# Mutations in a minibinder for a restriction-modification specificity protein

The target is a type I restriction modification DNA specificity domain-containing protein from the Terrabacteria group.

Target sequence: MGELGSTYSGLSGKSKNDFGHGHAKFITYMNVYSNPISSKEMVENVELDAKQNQVEKGDVFFTTSSETPDEVGMSSVWTYSEDNIYLNSFCFAWRPTKYLFDNNFLAYTLRSPFLRRSLNLLAQGISRYNISKQKLMKENIFVPILDEQIKIGNFMKYFDDLIAANQCQQKLIKNGAFINSINRVKFTNST

Starting binder sequence: MKLDTYDDIYDAVEIFVEEAANSDGDFYEVLAEKVLNEFFVDNNVEWAKVATDILLDLIYEYFRR

The two are predicted to dock like this:
């Protein structure tokens, strides 16, 4: 992973008075923890600071500590092009080399049960579990060709969206044709 | 299909991947139809999350062949 991009830290040197106002935003810890693809809405206001690292489209965020070892190293992919976005101070970011990865593929593969089991084994601590940036960046991921990444990403996002909707089971039962329409649109390899 | 445990979900999903791989149709289209019918039409969302997590690992194993 580390050889396929660079890393940067979130906000540093901030006090409580710097938060809750201003024209910039930062991506919260819960946004990273909860969302394989970052939410555009789970952000908070902060003052502009030209000295801080700005988030870019395609950046991947990781949590570094938790009270449980199976919750360290949770990932989130930022898919938006907004300016003046920062990352919370409890996360670090990995900026992949351009054109190597599909964003949806990364979002789901970095949360795969295989990788999660590996990160759980690497977690260190007694009362809080931590994973170092260096250990996380040494993890190997399967990287198929970009066309295949797109298919995997679309497949996983389709079902993740269905799960999130809560109403989808009732709609799918009542609209059998909807299932067929989605299958034809979302899983074709159109370029 | 009777889906009472994690192992039941794993076994069902493994069968779906194998059937999709051996079909004349597109792998992802066939696989998606089987998952939809089993976990989104007839079953609750919690088993659907378990199934999609297992699917990701099994798709990687399929590509390693």
């Amino acid at each position: 992973m580390g050889e396929l991009g660079s890393t940067y830290s979130g906000l540093s040197g901030k006090s409580k008075n710097d938060f809750g106002h201003g024209h910039a935003k930062f991506i919260t810890y819960m946004n990273v923890y909860s969302n394989p693809i970052s939410s555009k809405e789970m952000v908070e206001n902060v003052e502009l600071d030209a000295k801080q690292n700005q988030v870019e489209k395609g950046d991947v965020f990781f949590t570094t500590s938790s009270e449980t070892p199976d919750e360290v190293g949770m990932s989130s992919v930022w898919t938006y092009s907004e300016d003046n976005i920062y990352l919370n101070s409890f996360c670090f970011a990995w900026r992949p080399t351009k054109y190597l990865f599909d964003n949806n593929f990364l979002a789901y593969t970095l949360r795969s049960p295989f990788l999660r089991r590996s990160l759980n084994l690497l977690a260190q601590g007694i009362s809080r579990y931590n994973i170092s940036k260096q250990k996380l960046m040494k993890e190997n991921i399967f990287v198929p060709i970009l066309d295949e990444q797109i298919k995997i990403g679309n497949f996983m996002k389709y079902f993740d969206d269905l799960i999130a909707a809560n109403q989808c089971q009732q709609k799918l039962i009542k609209n059998g044709a909807f299932i067929n329409s989605i299958n034809r649109v979302k899983f074709t390899n159109s370029t | 299909m009777k889906l009472d445990t994690y192992d039941d979900i794993y076994d069902a999903v493994e069968i779906f991947v194998e059937e999709a791989a051996n079909s004349d149709g597109d792998f992802y289209e066939v696989l998606a139809e089987k998952v939809l019918n089993e976990f989104f039409v007839d079953n609750n969302v919690e088993w659907a999350k378990v199934a999609t997590d297992i699917l990701l690992d099994l798709i990687y194993e399929y590509f390693r062949r």

Every structure and outcome here is predicted, and none comes from measurement.

## 1. F40L and T52K

In the starting binder, loop residue F40 touches target F159, L162 and I163, while T52 in helix 3 touches target F159. What do F40L and T52K do together?

Predicted affinity decreases, so the starting design remains the current lead. L40 loses target I163, while K52 touches target M156, F159 and I163 and forms a salt bridge with D160. The smaller leucine may fill the hydrophobic patch less well, though this variant alone cannot separate the mutations.

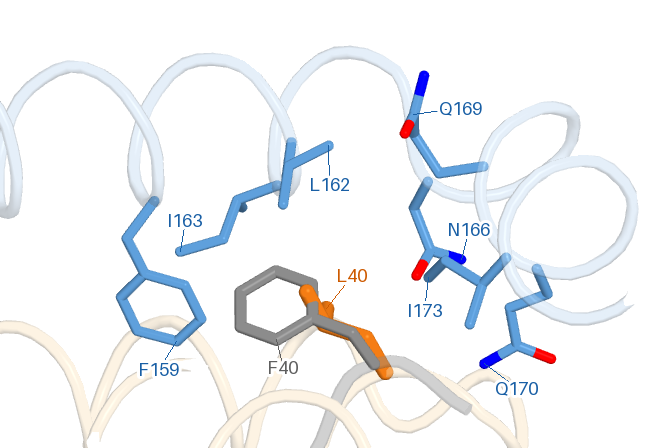
F40L, with the old side chain gray, the new one orange and target residues, including F159, L162 and I163, blue. Each close-up shows one of several predicted models, with close polar atoms joined by dashes; the text counts only contacts that most of the models share.

## 2. F39V

Binder F39, in helix 2, makes no lasting contact with the target. How does F39V fare?

The variant is predicted to bind worse. V39 makes no lasting contact either, and a new one between binder E29 and target F187 does not explain the decrease. Valine, smaller and less suited to helices, may support the binder's fold less well.

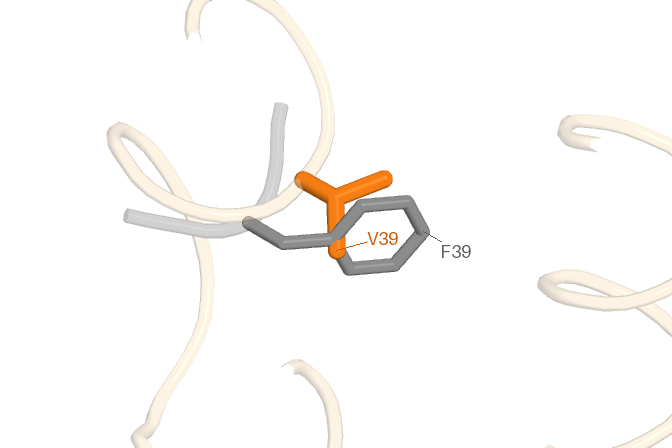
F39V, with no target residue near enough to show.

## 3. L36M

L36, in binder helix 2, lies against target Y158 and F159. What follows from L36M?

Predicted affinity is about the same, and the current lead stays. M36 touches target L162 instead, and binder R64 gains a contact with target F142. One set of hydrophobic contacts seems to substitute for another.

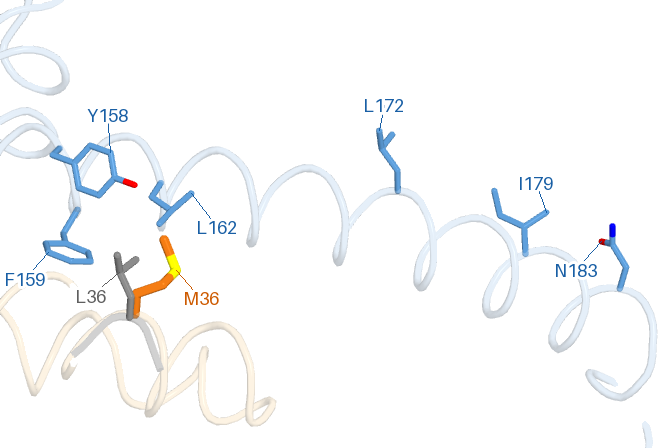
L36M beside target Y158, F159 and L162.

## 4. D57I

D57, in binder helix 3, touches target P113, hydrogen bonds to the backbone of F114 and forms a salt bridge with R117. What does D57I do?

It decreases predicted affinity. I57 rests against target P113 and F114, and binder V45 reaches target Q167, but both polar interactions are gone. A hydrocarbon side chain probably cannot replace a carboxylate suited to both a backbone amide and a positive charge.

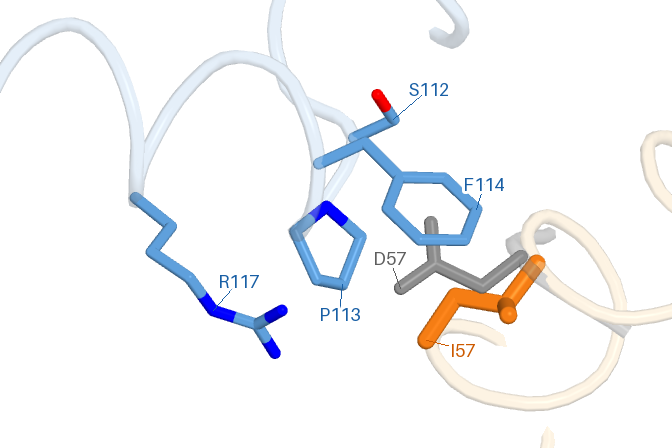
D57I with target S112, P113, F114 and R117.

## 5. F40P

The ring of binder loop residue F40 meets target F159, L162 and I163. What is the effect of F40P?

This variant is predicted to bind worse. P40 has no stable target contact, and the binder shifts, bringing its L36 and V41 against target L162 and its V41 against target I163. These neighbors apparently cannot make up for the ring, and proline may also distort the loop.

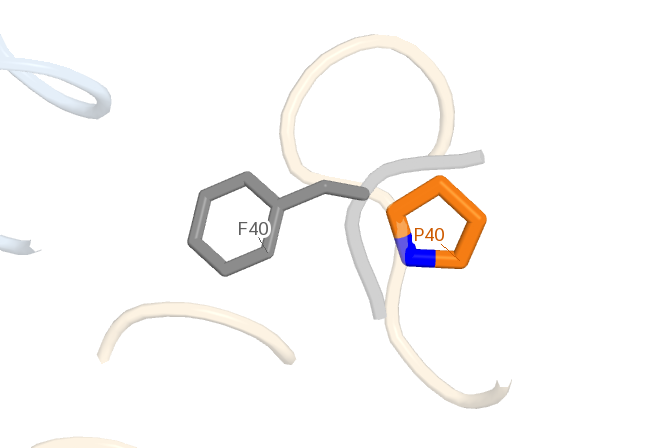
F40P, with the old binder overlaid on the new pose and no target residue close enough to show.

## 6. E29A and I59V

Binder E29, in helix 2, grazes target F187, and binder I59, in helix 3, contacts target I152 and F155. What happens with E29A and I59V?

Predicted affinity decreases. Neither new residue keeps a target contact, and binder A48 and T52 lose theirs with target I163 and F159. Valine may be too short to reach the hydrophobic surface, but neither mutation is tested alone.

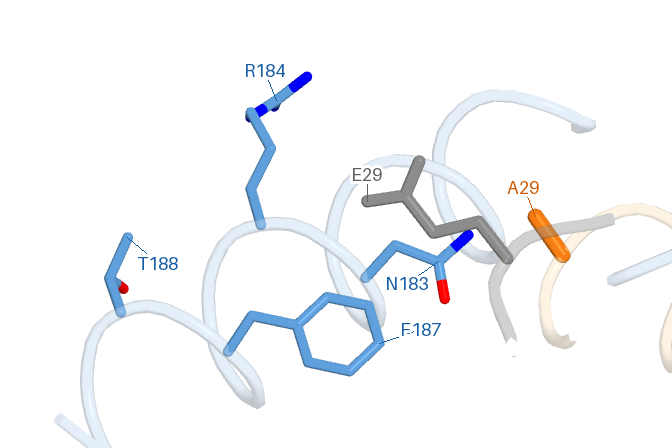
E29A near target N183, R184, F187 and T188.

## 7. D7E

D7 sits in binder helix 1 without a consistent target contact. How does D7E compare with the current lead?

Predicted affinity is essentially unchanged, and the mutation is not kept. The binder shifts and its R64 meets target F142, but E7 stays out of the interface. Preserving the charge at such a position probably changes little.

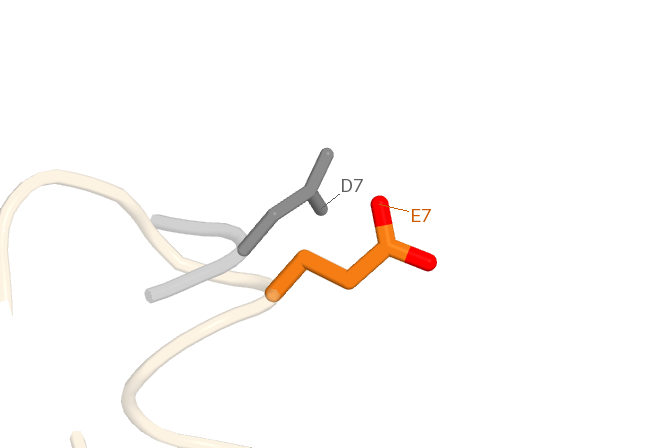
D7E, with no target residue within drawing range.

## 8. L31W

L31, in binder helix 2, sits against target F155. What comes of L31W?

The variant is predicted to bind far worse. It cannot be placed reliably on the target, so its contacts are unknown. The bulky indole may not fit the space that leucine occupies.

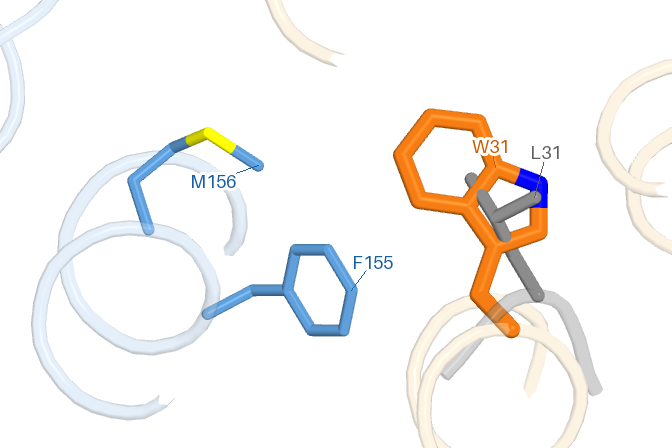
L31W with target F155 and M156.

## 9. E29Y

E29, in binder helix 2, only brushes target F187. What does E29Y change?

Predicted affinity decreases. Y29 finds no lasting partner, while binder V45 gains target Q167 and binder A48 loses target I163. The ring adds no packing, and the contacts give no clear reason for the decrease.

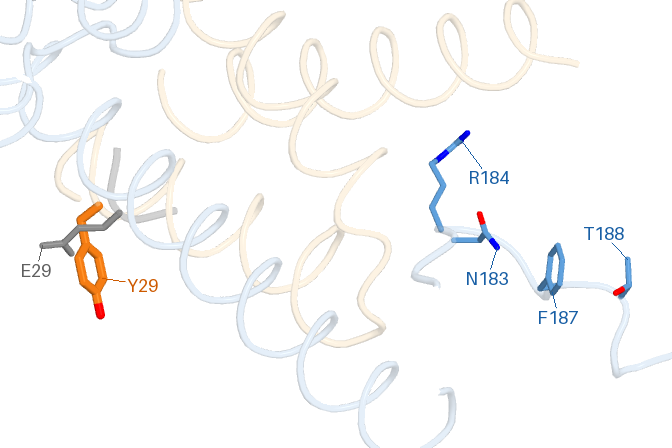
E29Y near target N183, R184, F187 and T188.

## 10. A32N and N44L

A32, in binder helix 2, nestles against target F155 and F159, while binder loop residue N44 has no regular target contact. How do A32N and N44L fare together?

Predicted affinity decreases sharply, and no dependable binding pose emerges. A larger, polar asparagine plausibly fits badly against two aromatic rings, although the loop mutation could also be responsible.

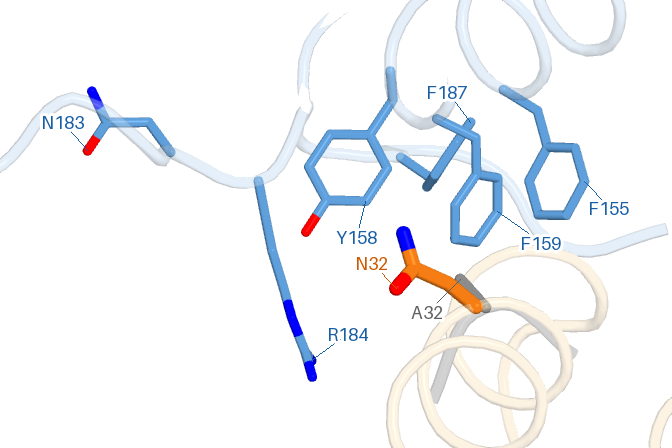
A32N beside target F155, Y158 and F159.

## 11. F40L

Binder F40 reaches from its loop to target F159, L162 and I163. What does F40L do alone?

It is predicted to bind far worse, with no trustworthy placement on the target. Together with F40P, this suggests that the patch needs a large, flat side chain. The milder decrease in variant 1 hints that T52K partly compensates for F40L, perhaps through its salt bridge to target D160.

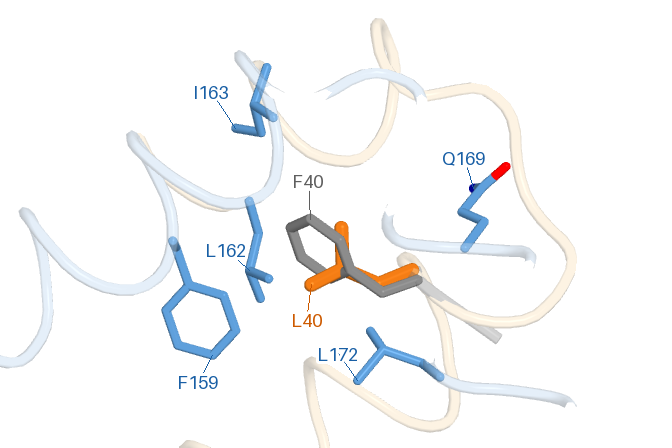
F40L overlaid on the earlier design's pose, with target residues including F159, L162 and I163.

## 12. D57R

From binder helix 3, D57 engages target P113, the F114 backbone and the charge of R117. What is the result of D57R?

Predicted affinity decreases. R57 touches only target F114, and the binder moves, its N43 and V45 meeting target Q170 and Q167. As with isoleucine, the lost polar interactions are the likely cause, here perhaps with added repulsion from target R117.

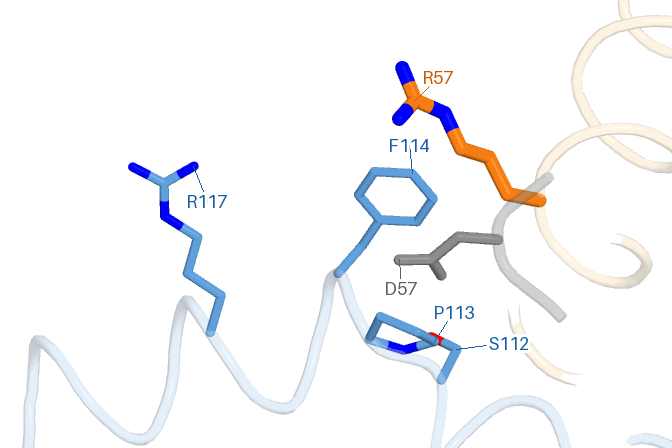
D57R with target S112, P113, F114 and R117.

## 13. E29Q

Binder E29 makes glancing contact with target F187 from helix 2. How does E29Q fare?

The variant is predicted to bind about as well as the current lead, which stays. The pose shifts, and Q29 grazes target I182. Since glutamine keeps glutamate's shape, the negative charge itself seems dispensable.

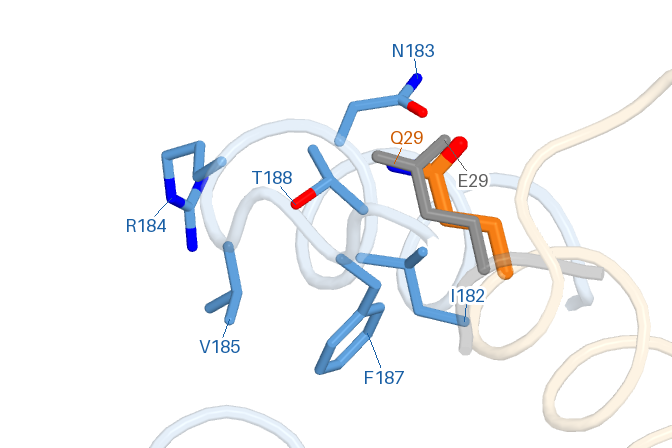
E29Q near target I182, R184 and F187.

## 14. F63V

F63, late in binder helix 3, contacts target F142 and E148. What does F63V do?

Predicted affinity increases, and this variant becomes the current lead. V63 keeps both partners and binder R64 joins it against target F142, although binder D57 loses its hydrogen bond to the target F114 backbone. The smaller side chain may let the helix end settle more comfortably. The R64 contact is unlikely to be the whole reason, since it also appears in variants 3 and 7.

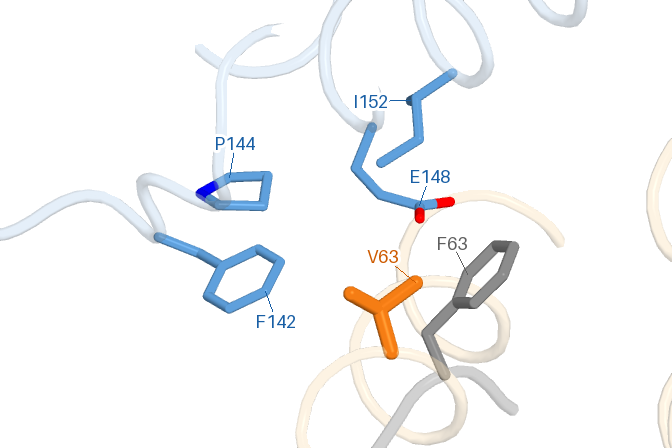
F63V with target F142, P144, E148 and I152.

## 15. V13A and A48Q

Binder V13, in helix 1, has no persistent target contact, and binder A48, in helix 3, touches target I163. What happens when V13A and A48Q are added to F63V?

The variant is predicted to bind better, and both mutations pass into the current lead. Q48 still touches target I163 and adds a hydrogen bond to target N166. Binder N43 gains a backbone hydrogen bond with target Q170 and binder V45 meets target Q167, while binder T52 leaves target F159. Glutamine's reach and polar tip offer a plausible explanation, but V13A may contribute.

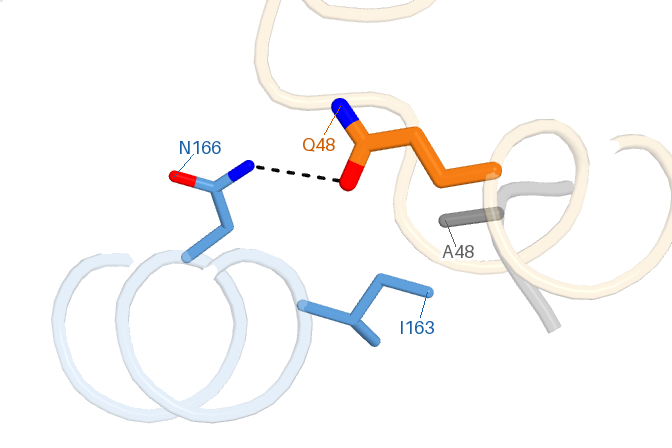
A48Q with target I163 and N166.

## 16. Q48F

In helix 3 of the current lead, Q48 touches target I163 and hydrogen bonds to target N166. What follows from Q48F?

Predicted affinity decreases, so glutamine stays. F48 keeps the I163 contact but cannot make the hydrogen bond, and the bond between binder N43 and target Q170 also disappears. New packing elsewhere, against target Y158, F159 and F187, seems insufficient to compensate.

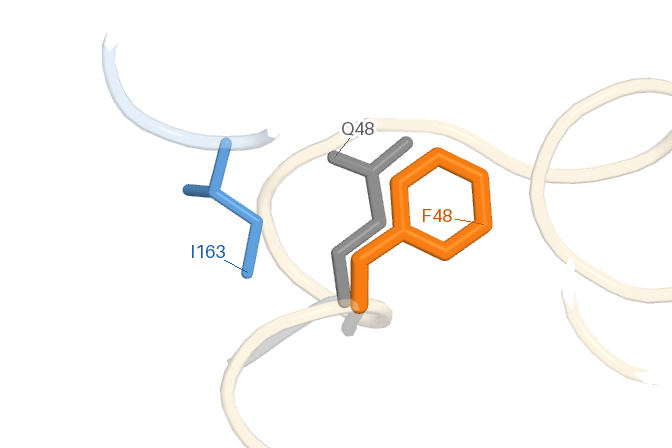
Q48F beside target I163, with the old binder overlaid on the new pose.

## 17. Q48Y

The same binder Q48 lies against target I163 and bonds to target N166. What is the effect of Q48Y?

The variant is predicted to bind worse and is set aside. Y48 touches target I163, but its hydroxyl does not take over the bond to N166. Both aromatic replacements lose that bond, which suggests that the position of glutamine's amide matters more than bulk.

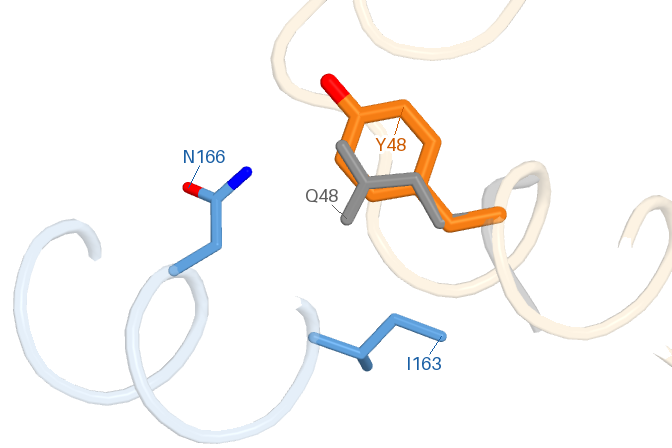
Q48Y with target I163 and N166.

## 18. Y60L

Y60, in binder helix 3, contacts target F105, F142 and I152 and hydrogen bonds to target T109. How does Y60L fare?

Predicted affinity increases, making this the current lead. L60 only skims those residues and loses the hydrogen bond, so its own contacts do not explain the gain. Elsewhere, binder T52 regains target F159, and binder D57 recovers its bond to the target F114 backbone. A smaller side chain may allow helix 3 to seat better along its length.

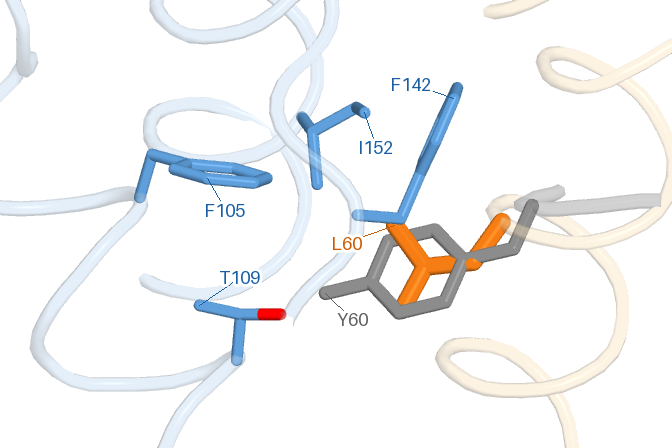
Y60L with target F105, T109, F142 and I152.

## What the target wants from a binder

The best design is variant 18, which carries V13A, A48Q, Y60L and F63V. It is predicted to bind far better than the start, with a confidently modelled interface.

Final binder sequence: MKLDTYDDIYDAAEIFVEEAANSDGDFYEVLAEKVLNEFFVDNNVEWQKVATDILLDLILEYVRR

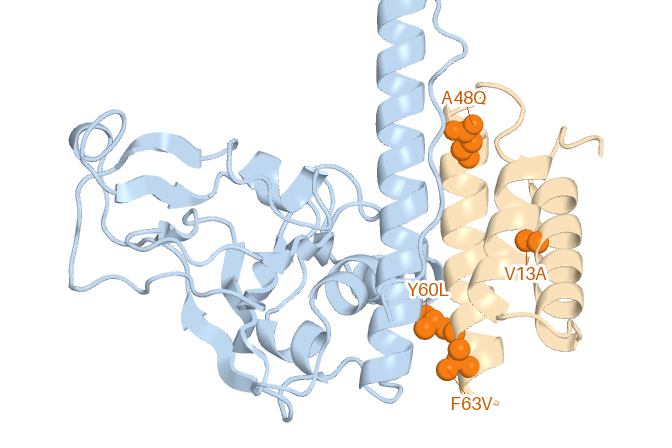
The final complex, with the target pale blue, the binder pale orange and the side chains that differ from the start as orange spheres.

The predictions favor hydrophobic cover for the target's helical surface at I152, F155, F159, L162 and I163. Binder Y28, L31, A32, V35, L36, F40 and I59 supply much of it, and binder L56 extends it to target Y108 and M156. Phenylalanine is preferred at binder position 40, and leucine over tryptophan at 31, while 36 accepts leucine or methionine. The case for alanine at 32 and isoleucine at 59 rests on paired mutations.

Around this core, the predictions favor matched polar groups: binder D57 for target R117 and the F114 backbone, and binder Q48 for target N166. Binder Y28 also hydrogen bonds to target E148, though no variant tests it. Near target F142, leucine at binder position 60 and valine at 63 are predicted to bind better than the original aromatics.

In the binder, the predictions argue against leucine or proline at 40, tryptophan at 31, giving up the carboxylate at 57, aromatic rings at 48 and tyrosine at 29. They also disfavor valine at 39, where phenylalanine appears to matter despite having no lasting contact with the target.